# Tuning a helical minibinder against an ArsR/SmtB regulator

The target is an ArsR/SmtB family metalloregulator from Actinomycetes: MAAATHPSMESLNLPTVLHALADPIRLGLVRLLSDGEERAWGDLDAPIANSTLSYHLKVLRSAGITRTREEGKRCFVRLRNDDLEDRFPGLLTTTLTLASGSATGIAEVGLHSTKQ

The starting design is a 63-residue minibinder: MSKEEKYKYSKKQLKKHLFKLFKIFLKNAPPEQKEEFAKKMEKLYKQVMKIFEKEFKEELEKQ

Folding the sequences together gives this model.
């Protein structure tokens, strides 16, 4: 099983991080993950097709905002909060503060119900 | 590309992404919330520019 590629903390690039955050879907994903919990890709409920969701998760990973763990055919994602705050103090925290309010430009990303 | 041209280009790209982010926060925002968002976005802008200036200055000193 191939390990997902993640940039080192030293290689994080401010314009790339901002580009990755500047999307309604990706902000919704980051907001969901801000509780620090690891989530399976299949549990993410976003108003987009699965292939588009995968694209957005890869953009976040390549920018160093998230870490993806592969386990068999399943992928799990977690926010790299500590790394981002170490590299760019205050950036993620201030962004999440803006995203946590009643902002309506951010996509609603949630978790699929596991009950029928 | 000169150091001055690299600075202007890098700054322009950074601002482009940052302002796109700001548009998302303001989309459909009620008027009573816009001043609060503007203050928080100004804080974010200042933080981003502070980081950018520090890192660009450090890169120049390595040259």
């Amino acid at each position: 099983m191939a390990a997902a590629t993640h940039p080192s903390m030293e290689s994080l690039n401010l314009p790339t991080v901002l580009h990755a955050l500047a999307d309604p879907i990706r902000l919704g994903l980051v907001r969901l993950l801000s509780d620090g919990e690891e989530r399976a890709w299949g549990d993410l409920d976003a108003p987009i097709a699965n292939s588009t969701l995968s694209y957005h998760l890869k953009v976040l990973r390549s920018a160093g905002i998230t870490r993806t763990r592969e386990e068999g055919k399943r992928c799990f994602v977690r926010l790299r909060n500590d790394d981002l705050e170490d590299r760019f103090p205050g950036l993620l925290t201030t962004t999440l503060t803006l995203a946590s309010g009643s902002a309506t430009g951010i996509a609603e990303v949630g978790l699929h119900s596991t009950k029928q | 590309m000169s150091k001055e041209e690299k600075y202007k280009y890098s700054k322009k790209q950074l601002k482009k992404h940052l302002f796109k982010l700001f548009k998302i926060f303001l989309k459909n925002a009620p008027p009573e919330q816009k001043e609060e968002f503007a203050k928080k976005m100004e804080k974010l802008y200042k933080q981003v520019m502070k980081i950018f200036e520090k890192e660009f200055k450090e890169e120049l000193e390595k040259q």

The site is largely hydrophobic. The binder's first helix lies along target residues from Leu14 to Leu27, its second follows the stretch from Arg87 to Ser102, and the loop between them meets target Thr104 and Gly105.

All structures and outcomes here are computed predictions of the interface, not measurements. Each variant is compared with the template, the best design so far.

## 1. Y9L

Binder Tyr9, in the first helix, makes no steady contact with the target. Our model suggests that Y9L has little effect on recognition. Leucine stays clear of the target too, which probably explains the indifference. The template is unchanged.

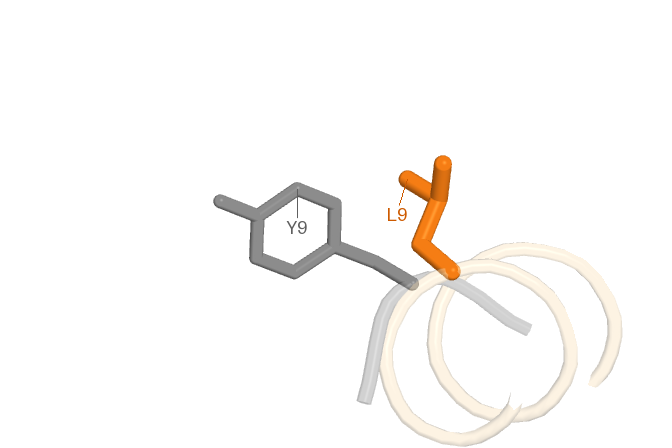
Y9L, with no target residue near enough to draw; in close-ups the old side chain is gray, the new one orange and target residues blue. Here and below, any dashes link polar atoms that lie close in one sampled model; the description keeps to bonds found in a majority of the models.

## 2. I24F

Binder Ile24 nestles among target Ala22, Asp23, Pro24, Leu27 and Gly105. The modeled complex suggests that I24F greatly loosens binding. No reliable binding arrangement emerges, perhaps because such enclosed surroundings leave no room for a ring. Ile24 stays.

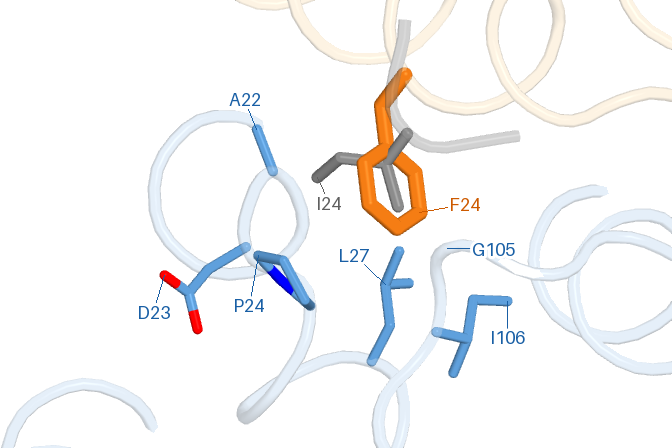
I24F beside target Ala22, Asp23, Pro24, Leu27, Gly105 and Ile106.

## 3. L21F

Binder Leu21 rests against target Ala22 and Leu27. Swapped into the template, L21F is predicted to impair binding severely. The ring keeps both neighbors and reaches target Leu21 and Thr95, but binder Ile24 loses target Gly105. The extra bulk may disturb the fit despite the added contacts, and leucine is retained.

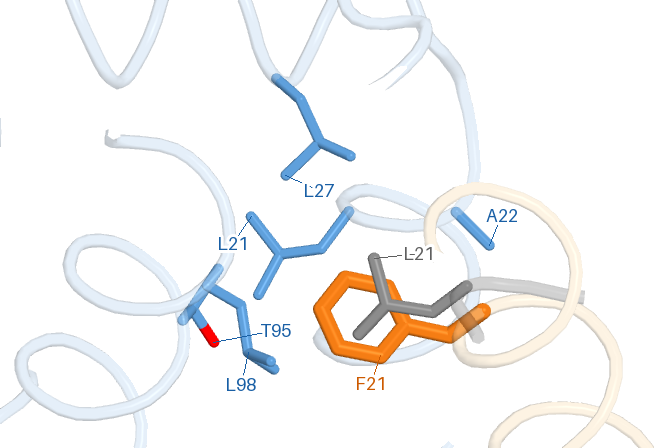
L21F with target Leu21, Ala22, Leu27, Thr95 and Leu98.

## 4. L14N

Binder Leu14 touches target Leu14, Pro15 and Leu18. Our model estimates that L14N boosts binding, and it becomes the template.

Asparagine keeps the same neighbors, while binder Gln47 moves its hydrogen bond from target Thr94 to the backbone of Pro89. A polar group may suit this end of the site, but the contacts do not clearly explain the gain.

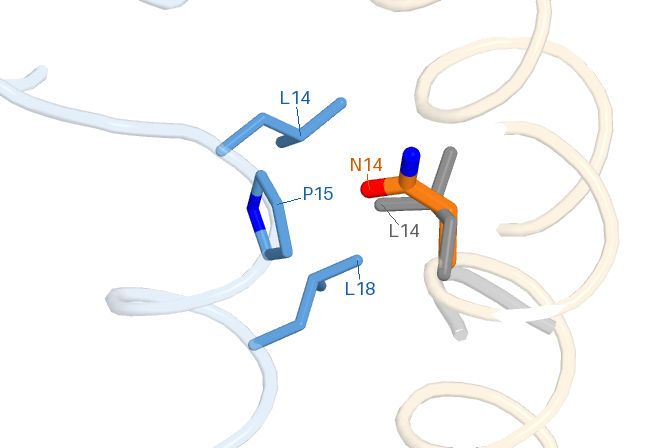
L14N against target Leu14, Pro15 and Leu18.

## 5. K40H

In the second helix, binder Lys40 lies against target Thr97 and Leu98. With K40H, predicted affinity holds about level. Histidine covers the same residues, binder Leu44 trades target Leu98 for Leu91, and binder Gln47 returns to target Thr94. Lysine's charge seems dispensable, but the template stays as it is.

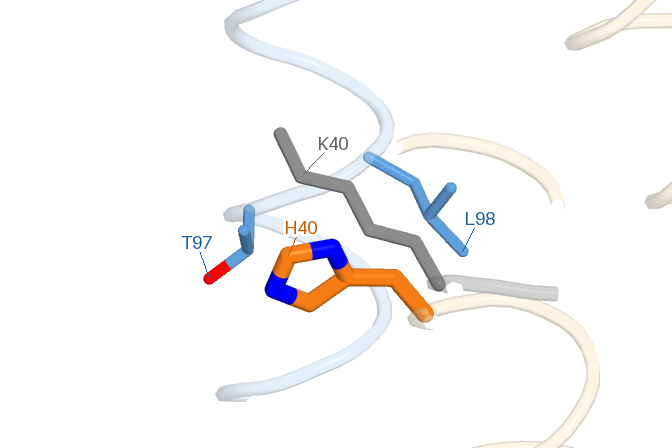
K40H next to target Thr97 and Leu98.

## 6. V48R

Binder Val48 contacts target Leu18. Our model suggests that V48R badly hinders recognition, and it can no longer place the binder with confidence. A long, charged side chain is probably hard to bury in this leucine-rich patch. Valine remains.

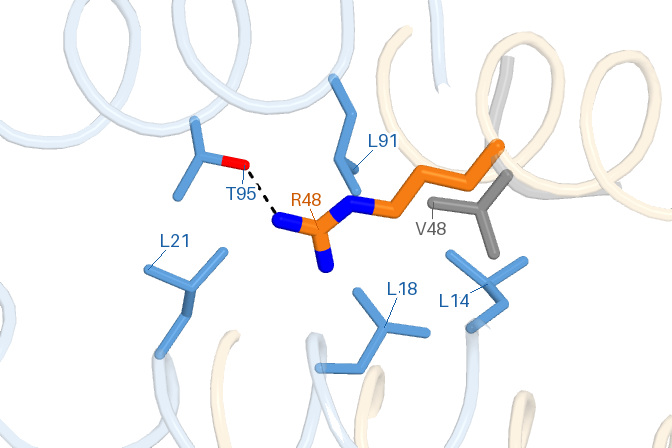
V48R among target Leu14, Leu18, Leu21, Leu91 and Thr95.

## 7. F25H

Binder Phe25 sits among target Leu27, Leu98, Ala99 and Ile106. The modeled complex suggests that F25H loosens binding, so the template keeps phenylalanine.

Histidine holds on to Leu98, Ala99 and Ile106, but both it and binder Leu21 lose target Leu27. Binder Phe22 and Lys40 gain contacts, apparently without compensating. A smaller, more polar ring likely fills this greasy pocket less well.

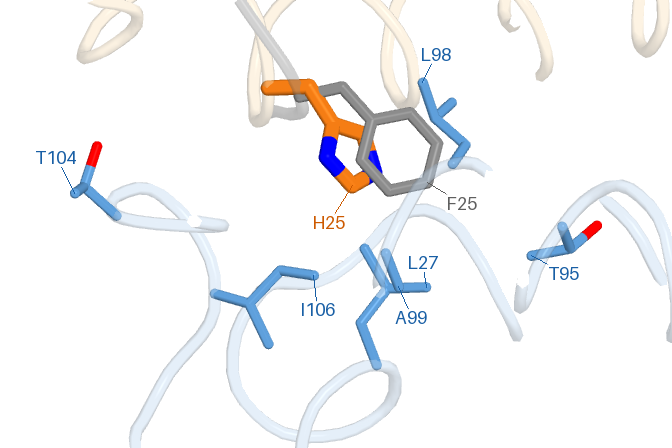
F25H with target Leu27, Thr95, Leu98, Ala99, Thr104 and Ile106.

## 8. K43E

Binder Lys43 leans on target Thr94. Introduced into the template, K43E leaves predicted binding much the same and is not kept. Glutamate only grazes Thr94, which regains its hydrogen bond with binder Gln47. Tolerating a charge reversal suggests a peripheral position.

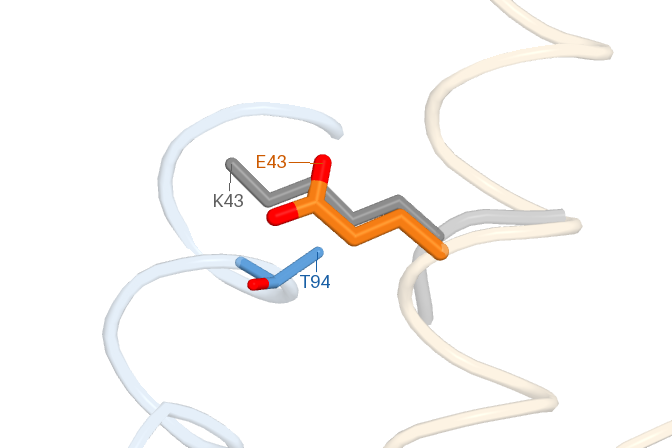
K43E beside target Thr94.

## 9. H17T/I24V

Binder His17 touches target Pro15, Leu18 and His19, while binder Ile24 occupies its niche between target Ala22, Pro24, Leu27 and Gly105. Our model estimates that H17T/I24V sharply diminishes binding, and the pair is dropped. The complex has no dependable pose. Both side chains shrink and may leave gaps, but their effects cannot be separated.

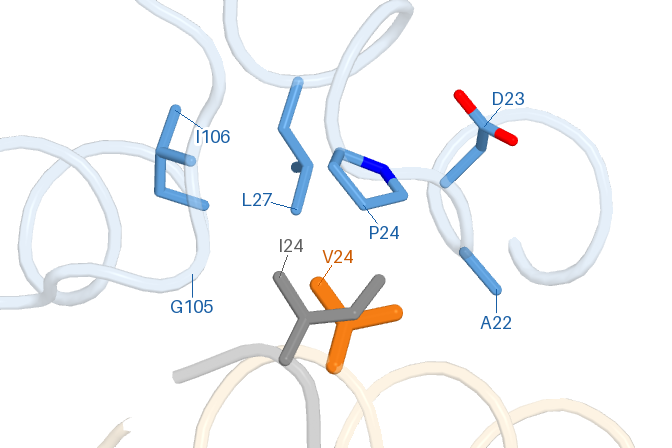
I24V with target Ala22, Asp23, Pro24, Leu27, Gly105 and Ile106.

## 10. L21W/A29V

Binder Leu21 meets target Ala22 and Leu27, whereas Ala29, in the binder's loop, has no lasting target contact. As a result of L21W/A29V, predicted affinity falls steeply and the binder's placement becomes uncertain. Crowding by tryptophan would fit the L21F result, though A29V could also disturb the loop. Neither is kept.

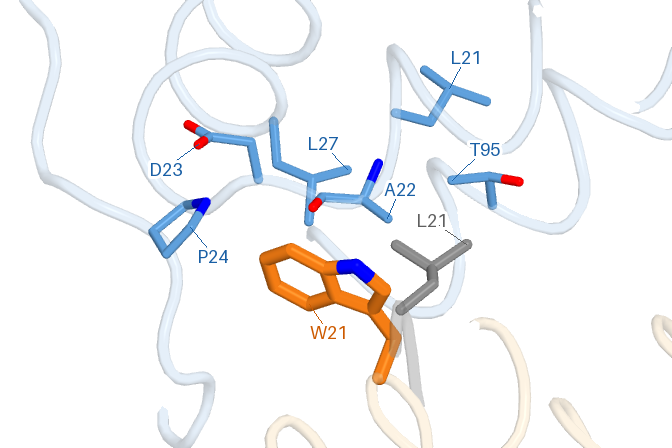
L21W, laid onto the earlier design's pose, with target Leu21, Ala22, Asp23, Pro24, Leu27 and Thr95.

## 11. F52W/E55S

Binder Phe52 brushes target Leu14, and binder Glu55 forms a salt bridge with target Arg87. Our model suggests that F52W/E55S strongly hinders recognition, so the template stands.

Tryptophan presses more fully against Leu14, while serine scarcely reaches Arg87. Farther off, binder Phe25 loses target Leu27 and binder Lys43 loses target Thr94. Added bulk at 52, shorter reach at 55, or both could be responsible.

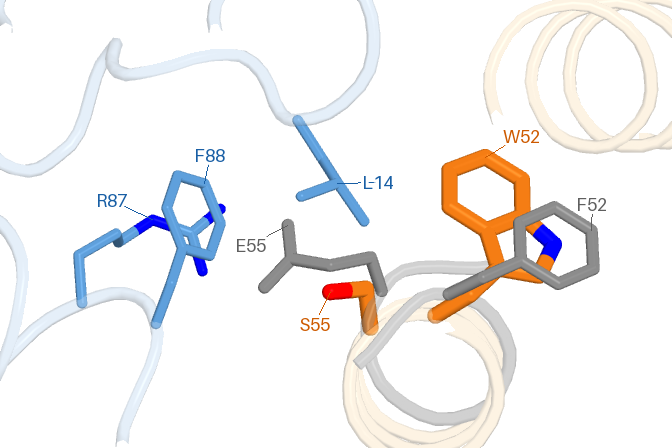
F52W/E55S near target Leu14, Arg87 and Phe88.

## 12. N28L

Asn28, in the binder's loop, makes only glancing contact with target Thr104. The modeled complex suggests that N28L loosens binding dramatically, and it is set aside.

Leucine engages target Gly105 and Ile106, just as binder Ile24 loses the former and Phe25 the latter. Binder Asn14 also loses target Leu18. Despite some gains elsewhere, the new side chain seems to displace established contacts.

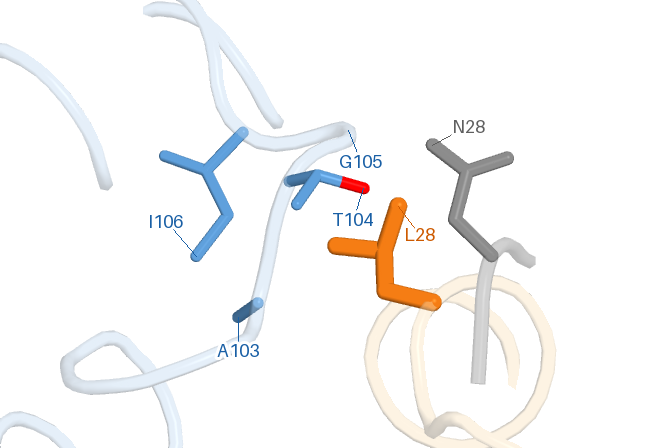
N28L with target Ala103, Thr104, Gly105 and Ile106.

## 13. S10D/K40Q

Binder Ser10 has no steady target partner, and binder Lys40 touches target Thr97 and Leu98. Swapped into the template, S10D/K40Q is predicted to boost binding, and both mutations are carried forward.

Aspartate stays away from the target, and glutamine keeps lysine's neighbors. Binder Phe37 gains target Gly101, Leu44 gains target Leu91, and Gln47 switches from target Pro89 back to Thr94. The second helix may sit better, or the lower positive charge may help, but neither mutation can be credited alone.

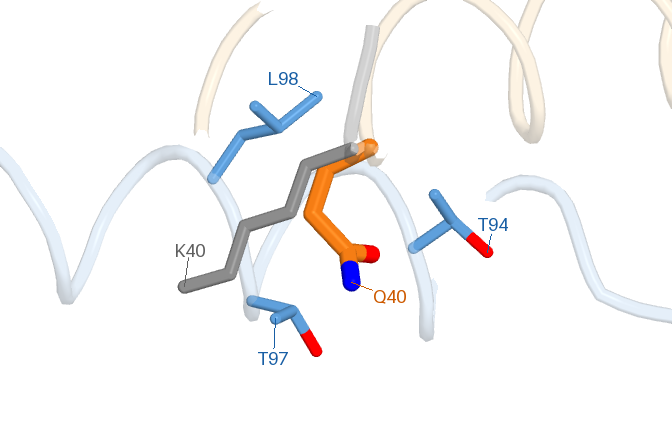
K40Q beside target Thr94, Thr97 and Leu98.

## 14. H17Y

Binder His17 lies over target Pro15, Leu18 and His19. Our model estimates that H17Y makes little difference to binding. Tyrosine touches the same residues, suggesting that either ring can cover this surface. The template keeps histidine.

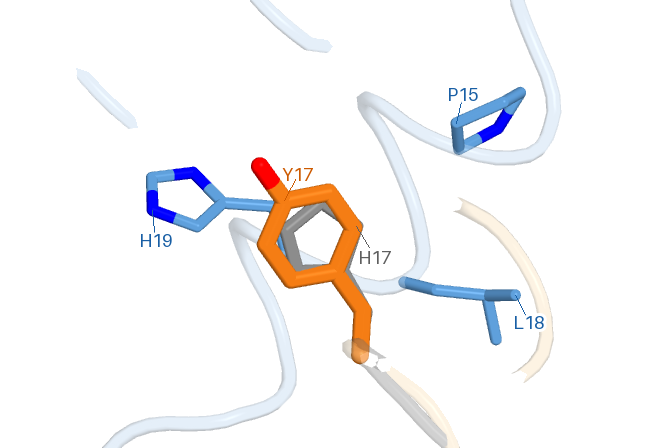
H17Y over target Pro15, Leu18 and His19.

## 15. K43L/E55M

Binder Lys43 contacts target Thr94, and binder Glu55 pairs with target Arg87. With K43L/E55M, predicted affinity is roughly unchanged, and the pair is not adopted.

Leucine still meets Thr94, and methionine lies along target Arg87 and Phe88. Binder Glu58 takes over the salt bridge with Arg87, which may offset the loss of Glu55's charge.

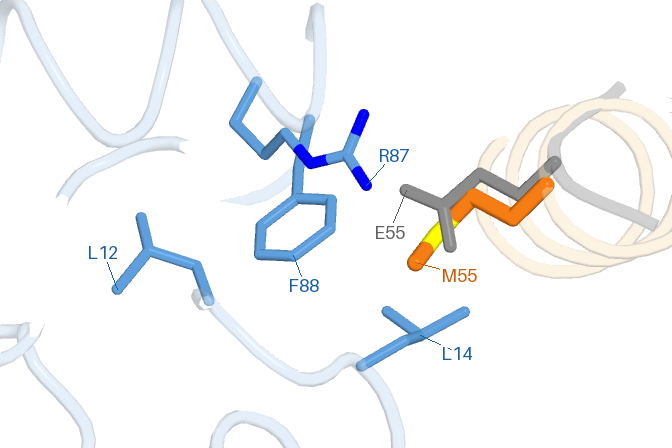
E55M with target Leu12, Leu14, Arg87 and Phe88.

## 16. F25S

Binder Phe25 fills the space between target Leu27, Leu98, Ala99 and Ile106. Our model suggests that F25S hinders recognition, so phenylalanine stays.

Serine reaches only Leu98. Binder Phe22 and Ile24 pick up contacts with target Leu98 and Ile106, respectively, which may cushion the loss. As with histidine, the pocket appears to miss a large nonpolar group.

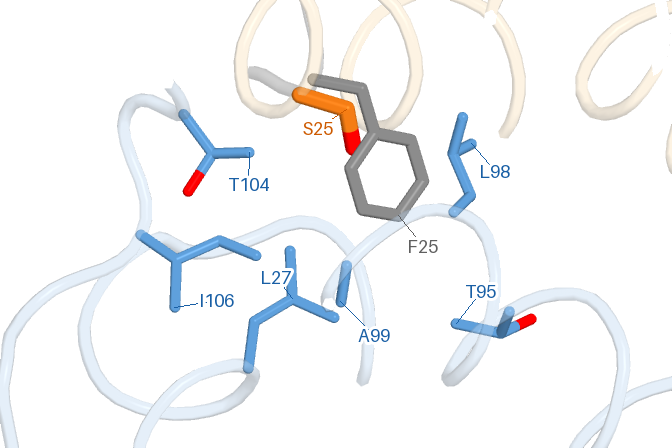
F25S with target Leu27, Thr95, Leu98, Ala99, Thr104 and Ile106.

## 17. E55Q

Binder Glu55 makes its salt bridge with target Arg87. The modeled complex suggests that E55Q tightens binding, and this variant becomes the template.

Glutamine hydrogen-bonds to the backbone of Arg87 and rests against target Phe88. Its amide can donate a hydrogen bond, which glutamate's carboxylate cannot. Methionine also reached Phe88, in a variant with no net gain, so the backbone bond may be what matters.

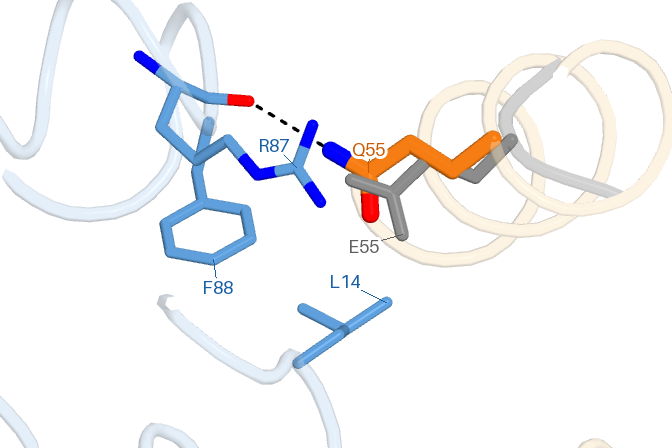
E55Q near target Leu14, Arg87 and Phe88.

## 18. K27H

Binder Lys27 touches target Gly105 and hydrogen-bonds through its backbone to target Thr104. Placed in the template, K27H does not appreciably alter predicted binding and is not kept. Both interactions survive, probably because they depend little on the side chain.

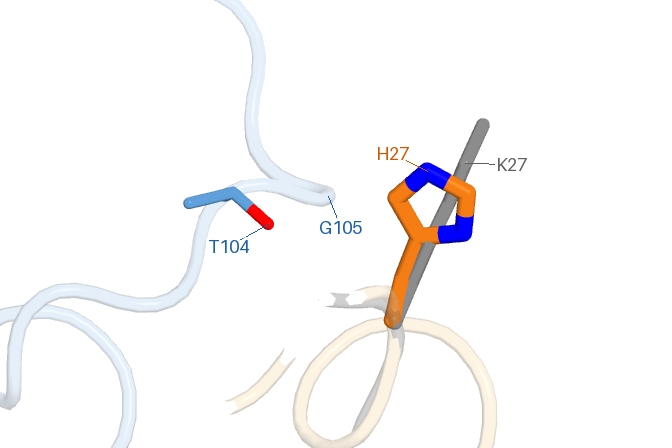
K27H beside target Thr104 and Gly105.

## The best design

The best design carries S10D/L14N/K40Q/E55Q. It has a confidently modeled interface and is predicted to bind far better than the starting design.

Its sequence is: MSKEEKYKYDKKQNKKHLFKLFKIFLKNAPPEQKEEFAKQMEKLYKQVMKIFEKQFKEELEKQ

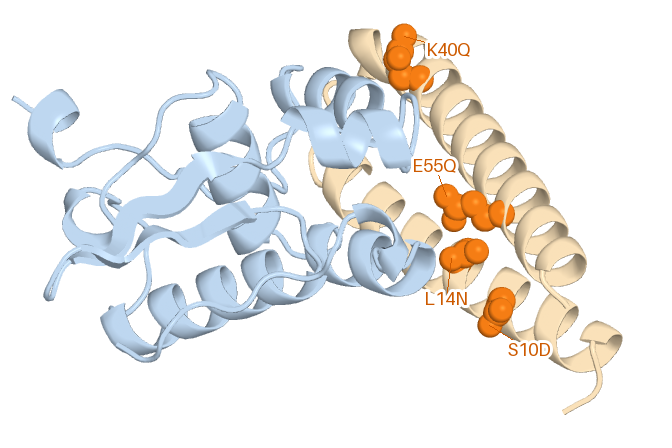
The final complex, with the target pale blue, the binder pale orange and side chains that differ from the start as orange spheres.

## What this target wants

The predictions favor a closely fitted hydrophobic core: binder Leu21 and Ile24 against target Ala22 and Leu27, a large nonpolar Phe25 reaching target Leu98 and Ile106, and a small nonpolar Val48 at target Leu18. Binder Phe37, Met41, Leu44 and Ile51 extend this surface, though none was varied.

Toward the edges, they favor neutral amides: binder Asn14 by target Pro15, Gln55 at the backbone of target Arg87 and, with its benefit seen only alongside Asp10, Gln40 by target Leu98. Binder position 17 accepts histidine or tyrosine, and positions 9, 27 and 43 tolerate the substitutions tried.

The predictions argue against aromatic bulk at binder positions 21 and 24, smaller polar residues at 25, arginine at 48 and leucine at 28. On this surface, a new contact seems worth little if it unseats the existing core.